Designing a nanobody against thioredoxin

An exposed tryptophan sits just before the active-site cysteines of thioredoxin, a small protein that reduces disulfide bonds. Thioredoxin is our target, and the binder is a nanobody, a single antibody domain with three variable loops, CDR1 to CDR3. All the structures and binding effects described here come from computation rather than experiment.

Target sequence: MALEITDANFEETVLKSDKPVLVDFWAAWCGPCRMVGPIIDEVSTEYADRAVVGKMDVDANQEFAAKYGVRNIPTVLVFQNGEVVGRQVGVAPKNAYTEALDALM

Starting nanobody: EVQLVESGGGLVQPGGSLTLSCAASGSIISNSDAAWYRQAPGKKRELVAGIRNDGRAAYADSVKGRFTISRDNAKNSVYLQMNSLRAEDTAVYYCAVYNTDYGNSMHWGQGTLVTVSS

Residues are numbered sequentially along each chain, with no antibody numbering scheme. Mutations are always in the nanobody, and each mutant is built on, and compared with, the best design so far.

We begin with Arg52Leu in CDR2. The starting nanobody has no reliable placement on the target, so the arginine has no contacts we can name. Predicted affinity is lower. The mutant cannot be placed reliably either, which leaves the cost of trading a charge for a hydrocarbon unexplained.

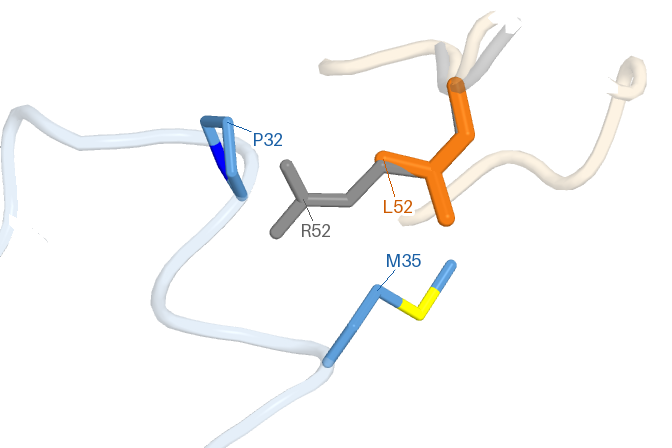
Arg52Leu near target Pro32 and Met35, with the old binder laid onto the new pose, the old side chain in gray, the new one in orange and target residues in blue. Throughout, dashed lines are the polar contacts of just the one model drawn; the text goes by what most predictions agree on, which may be fewer bonds.

Tyr98Leu/Ser105Leu replaces two hydroxyl-bearing residues of CDR3, neither with a known partner on the target. The pair is expected to hurt. The loop becomes more hydrophobic, but no definite interface emerges to tell us why it fares worse.

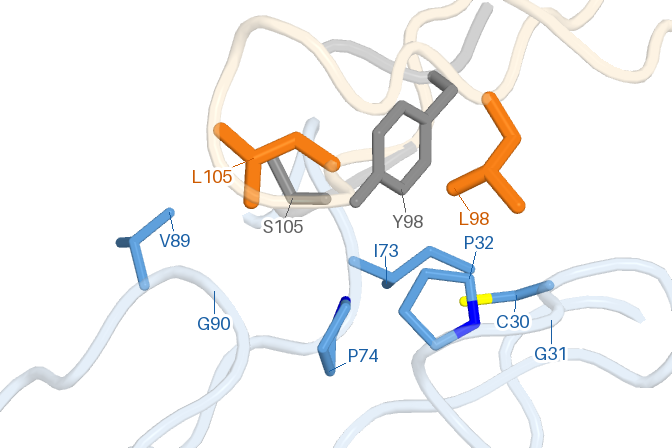
Tyr98Leu and Ser105Leu, with target residues including Cys30, Pro32, Ile73 and Val89.

Tyr102Phe removes a single hydroxyl from another CDR3 residue whose contacts are unknown. Computed binding goes down. Again there is no trustworthy complex to interpret, and the starting sequence remains the best design so far.

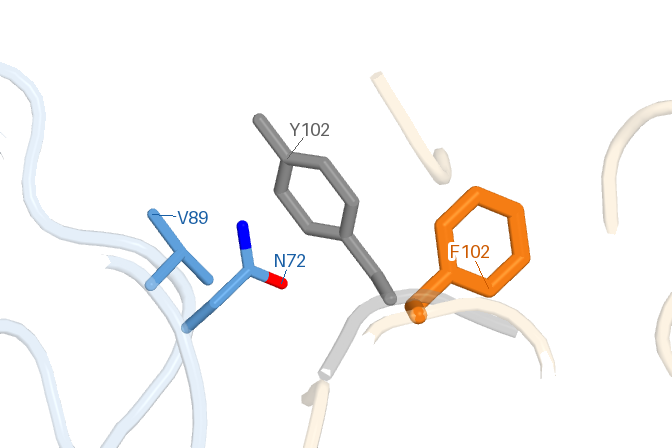
Tyr102Phe beside target Asn72 and Val89.

Arg52Leu/Ala58Val/Tyr98Leu/Ser105Leu combines the three leucines with a valine in CDR2, all at positions with no assigned contacts. Predicted affinity is higher, and all four mutations are carried forward.

We now have an interface to read. Leu52 lies against the target's Trp29, the exposed tryptophan, and its Arg34, while Val58 meets target Ala28. In CDR3, Leu98 contacts target Trp29, Cys30 and Ile73, and Leu105 rests on target Asn72. The two loops plausibly cooperate to bury a largely nonpolar patch. Notice that the leucine mutations are unfavorable when tried one loop at a time. The gain could come from combining them, from the valine, or from both.

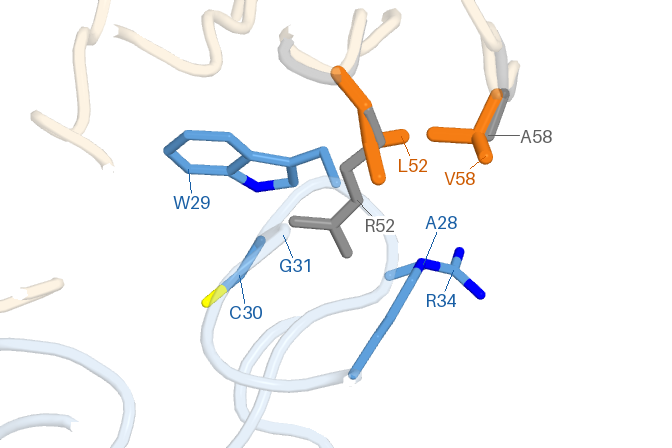
Arg52Leu and Ala58Val near target Ala28, Trp29 and Arg34, with the old binder laid onto the new pose.

Gly50Trp puts the largest side chain at a CDR2 position where glycine only grazes target Trp29. Computed binding drops sharply. The nanobody no longer has a well-defined position on the target, perhaps because the added ring claims space that the target's own tryptophan needs.

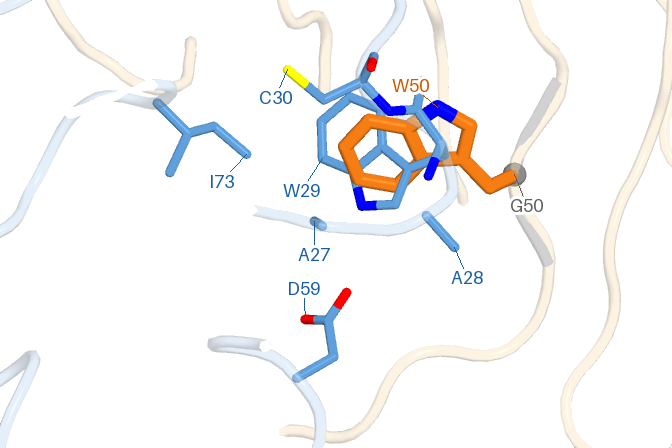
Gly50Trp near target Trp29, Asp59 and Ile73, with the mutant laid onto the earlier design's pose.

Asp33Ala/Gly50Leu/Leu52Trp/Asn104Ile alters all three loops. Asp33, in CDR1, sits against target Trp29 and Cys30 and hydrogen-bonds to the backbone of target Gly31. Gly50 brushes target Trp29, Leu52 contacts that residue and Arg34, and Asn104 lightly meets target Asn72, Ile73 and Gly90. This set is expected to hurt badly, and it yields no dependable complex. A lost hydrogen bond and crowding around the tryptophan are both possible causes, but we cannot separate them.

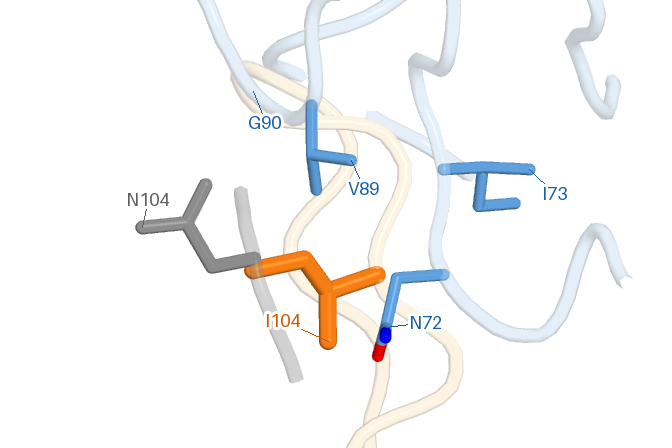
Asn104Ile near target Asn72, Ile73, Val89 and Gly90, with the mutant laid onto the earlier design's pose.

Gly50Tyr gives the glycine at the edge of target Trp29 a single aromatic ring with a polar tip. Predicted affinity is much lower. The placement becomes uncertain, as it does with tryptophan, suggesting that this ring does not fit either.

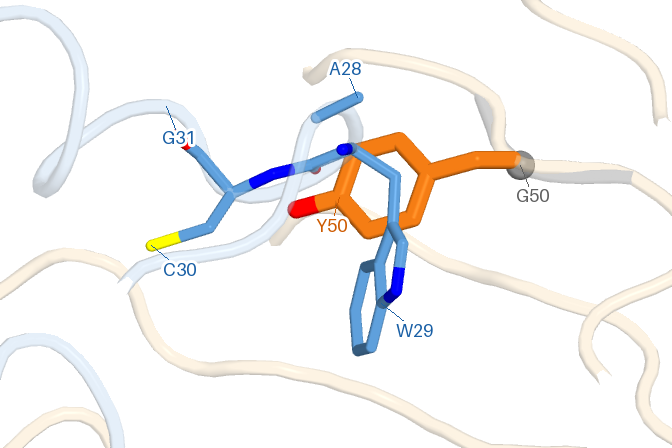
Gly50Tyr near target Ala28, Trp29, Cys30 and Gly31, with the mutant laid onto the earlier design's pose.

Gly50Ala adds a methyl group at the same glancing contact with target Trp29. Computed binding again falls steeply, and the defined interface disappears. With small and large replacements faring alike, we infer that there is either no room for a side chain or a need for glycine's backbone freedom. A light contact does not always mean there is a cavity to fill.

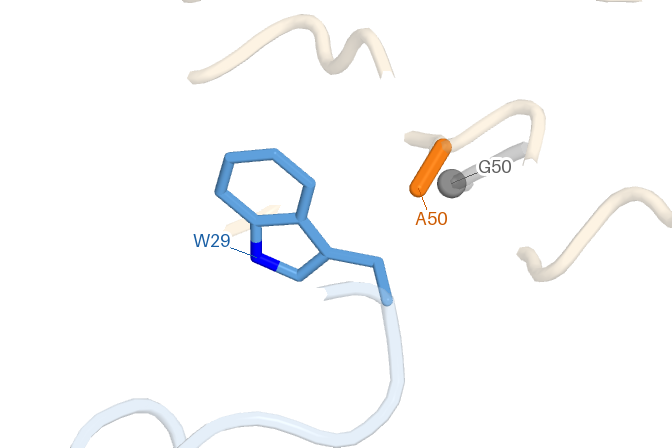
Gly50Ala beside target Trp29.

Gly103Asn changes a CDR3 glycine that makes faint contact with target Pro32, Ile73, Pro74 and Gly90. The mutation is expected to help, and it is kept. The backbones of Asn103 and its neighbor Tyr102 now hydrogen-bond to target Asn72, and the nanobody's Asn104 gains a hydrogen bond to the backbone of target Ile73. Since these bonds come from the main chain and from neighbors, the less flexible asparagine probably acts by settling the loop into a suitable shape.

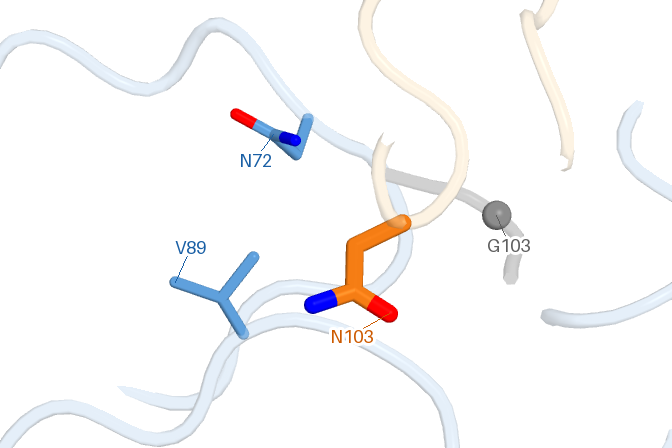
Gly103Asn near target Asn72 and Val89, with the old binder laid onto the new pose.

Leu52His/Leu105Val exchanges two leucines, the first lying on target Trp29 and Arg34, the second now on target Arg71 and Asn72. Predicted affinity is far lower, with no clear binding arrangement left. Histidine may be too polar a cover for the tryptophan, and the shorter, branched valine may disturb CDR3. Neither is tested alone.

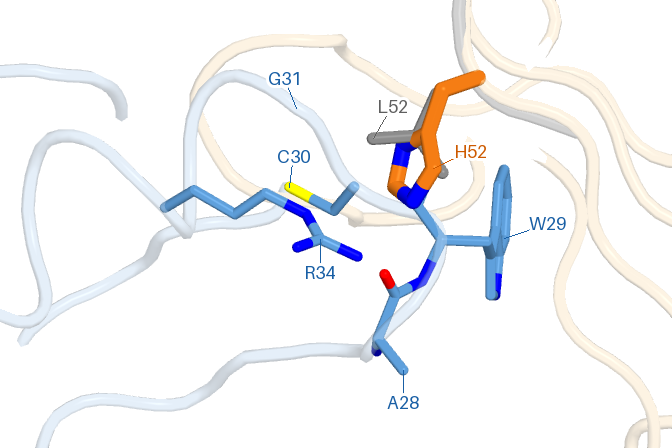
Leu52His near target Trp29, Gly31 and Arg34, with the mutant laid onto the earlier design's pose.

Thr100Ala/Met106Ile lies within CDR3. Thr100 has no consistent contact with the target, whereas Met106 touches target Trp29 and Ile73 and shares a backbone hydrogen bond with target Arg71. Computed binding goes up, and both mutations stay.

Ile106 preserves the methionine's contacts. Elsewhere, the nanobody's Ala96 comes against target Trp29 and Leu98 reaches target Pro32, although Tyr102 loses its bond to target Asn72. Isoleucine is stiffer than methionine and suits an extended backbone, so it may seat the loop more snugly. The alanine could also contribute through loop shape.

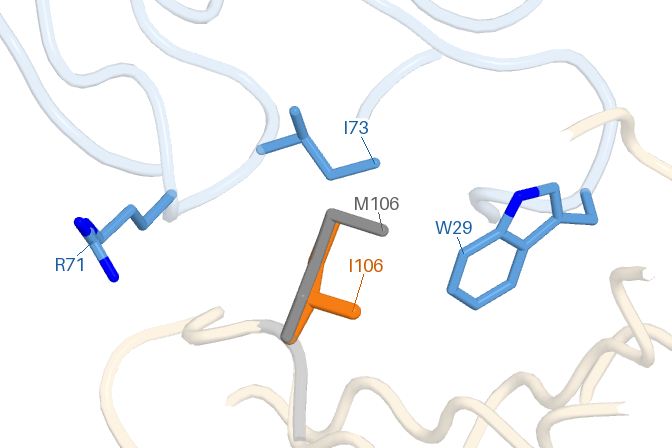
Met106Ile among target Trp29, Arg71 and Ile73.

Asn104Phe replaces a CDR3 residue that rests on target Ile73 and hydrogen-bonds to its backbone through both side chain and main chain. Predicted affinity rises, making this the best design so far. The side-chain bond is lost, but the main-chain bond survives, and the ring spreads over target Pro32, Val89, Gly90 and Val91. Covering this nonpolar surface is apparently worth more than the polar contact given up.

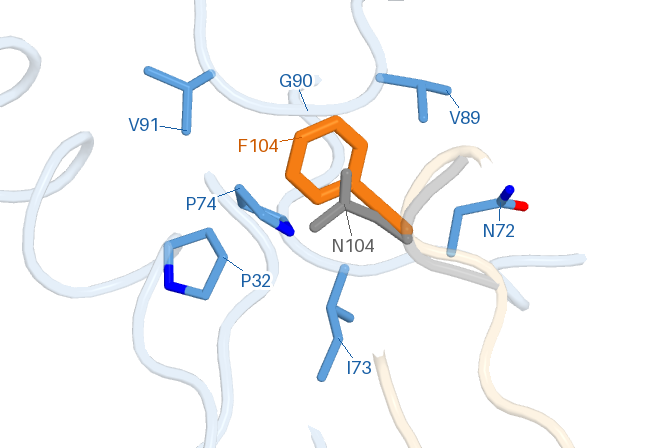
Asn104Phe, with target residues including Pro32, Ile73, Val89, Gly90 and Val91.

Leu98Asn/Asn103Gly/Phe104Gly/Leu105Glu rewrites much of CDR3. Leu98 contacts target Trp29, Cys30 and Ile73, Asn103 bonds to target Asn72, Phe104 covers the surface just described, and Leu105 lies along target Arg71 and Asn72. Computed binding goes down a long way.

The backbone hydrogen bonds at positions 103 and 104 persist, and Asn98 even adds a bond to the backbone of target Ile73. However, the phenylalanine's packing is gone, position 98 loses target Cys30, and Glu105 only skims the leucine's former partners. Hydrogen bonds seem unable to make up for less nonpolar burial and a floppier loop.

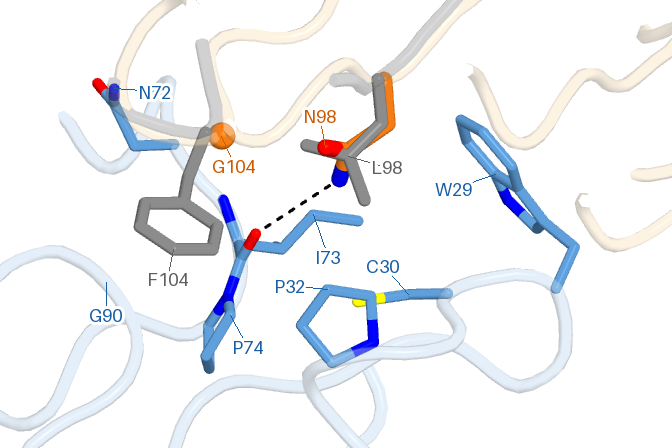
Phe104Gly and Leu98Asn, with target residues including Trp29, Cys30, Pro32 and Ile73.

Leu105Glu isolates one of those mutations, at the leucine lying along target Arg71 and Asn72. Predicted affinity is essentially unchanged, and the leucine is retained. Glutamate touches both residues only lightly, though its charge near the arginine may offset the lost packing. This points to the other three mutations as the likelier source of the previous mutant's decline.

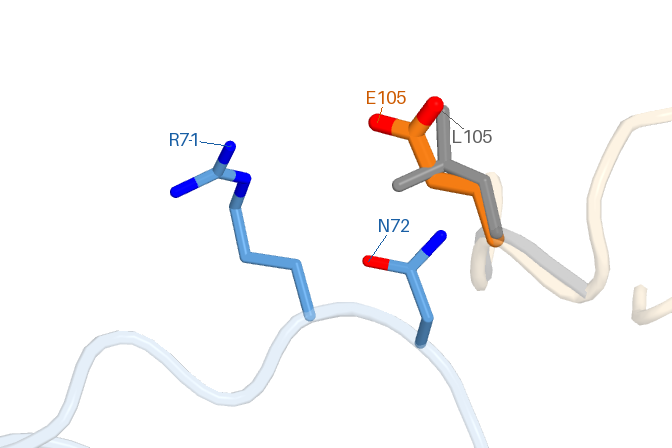
Leu105Glu beside target Arg71 and Asn72.

Ala34Ile/Leu98Phe/Asn103Tyr/Phe104Leu changes a CDR1 alanine that grazes target Trp29, along with three CDR3 residues: the leucine against that same tryptophan, the asparagine bonded to target Asn72, and the phenylalanine over target Pro32 and Val89 to Val91. The combination is expected to hurt greatly. No convincing complex remains. Extra bulk at positions 34 and 98 may crowd the tryptophan, but there are no contacts to confirm it.

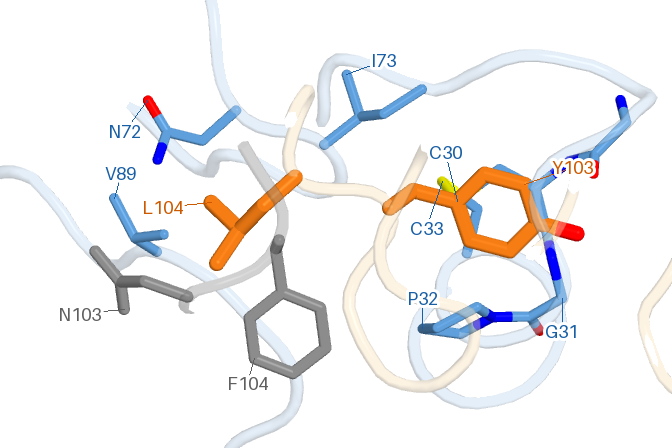
Asn103Tyr and Phe104Leu near target Pro32, Asn72, Ile73 and Val89, with the mutant laid onto the earlier design's pose.

Leu98Lys introduces a positive charge where leucine meets target Trp29, Cys30 and Ile73. Computed binding falls heavily, and the nanobody's position becomes indefinite. Burying an ammonium group among these nonpolar residues would strip it of water without supplying an opposite charge, which is the likely penalty.

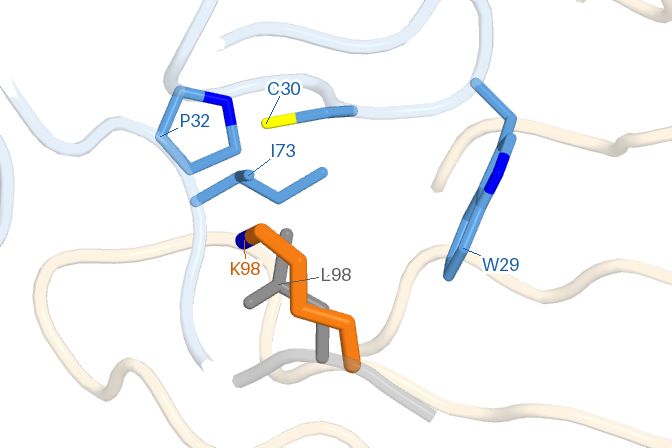
Leu98Lys among target Trp29, Cys30, Pro32 and Ile73.

Asp33Tyr/Leu98Ala/Phe104His/Leu105Gly replaces the aspartate bonded to target Gly31 and three side chains that lie, respectively, on target Trp29, the Val89 surface and Arg71. Predicted affinity is much lower. The mutant cannot be positioned with any certainty. It probably suffers from reduced nonpolar packing in CDR3, a bulky ring in place of the CDR1 hydrogen bond, or both.

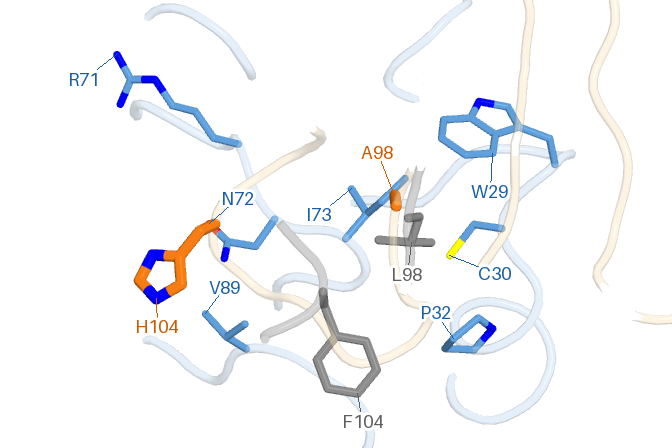
Phe104His and Leu98Ala near target Trp29, Pro32, Ile73 and Val89, with the mutant laid onto the earlier design's pose.

The best design overall is Arg52Leu/Ala58Val/Tyr98Leu/Thr100Ala/Gly103Asn/Asn104Phe/Ser105Leu/Met106Ile. Its predicted affinity is far higher than that of the starting nanobody, and its interface is modelled with confidence.

Final sequence: EVQLVESGGGLVQPGGSLTLSCAASGSIISNSDAAWYRQAPGKKRELVAGILNDGRAVYADSVKGRFTISRDNAKNSVYLQMNSLRAEDTAVYYCAVLNADYNFLIHWGQGTLVTVSS

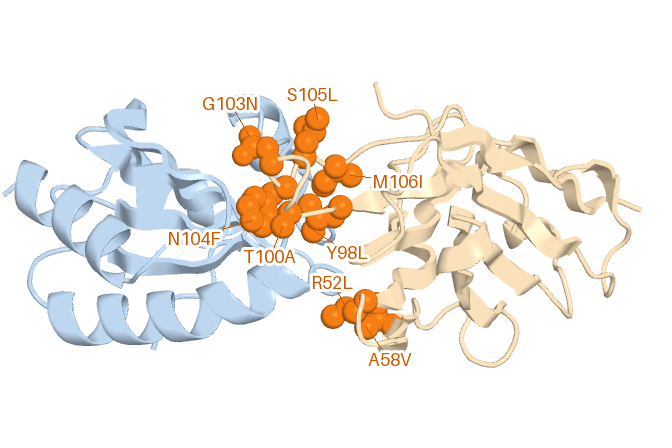
The whole final complex, with the target in pale blue, the nanobody in pale orange and side chains that differ from the start as orange spheres.

What does this target want from a binder? The predictions favor, first, a close and mostly nonpolar enclosure for its Trp29. The nanobody builds this from Ala35, Leu47, Leu52, Val58, Ala96, Leu98 and Ile106, all small or medium aliphatic residues. Polar contacts accompany it: Asp33 bonds to target Gly31, framework Tyr37 to target Trp29 and Asp59, and the backbone of framework Arg45 to target Gln62. Their individual worth is untested, as is the possible repulsion between nanobody Arg56 and target Arg34.

Second, the predictions favor a CDR3 whose backbone hydrogen-bonds along target Arg71 to Ile73, with asparagine preferred to glycine at nanobody position 103 and phenylalanine at 104 to cover target Pro32 and Val89 to Val91. Nanobody position 105 is more forgiving, accepting leucine or glutamate. The things to avoid in the binder are a side chain at position 50, a buried charge at 98, and combinations that crowd the target's tryptophan or strip the nonpolar packing from CDR3.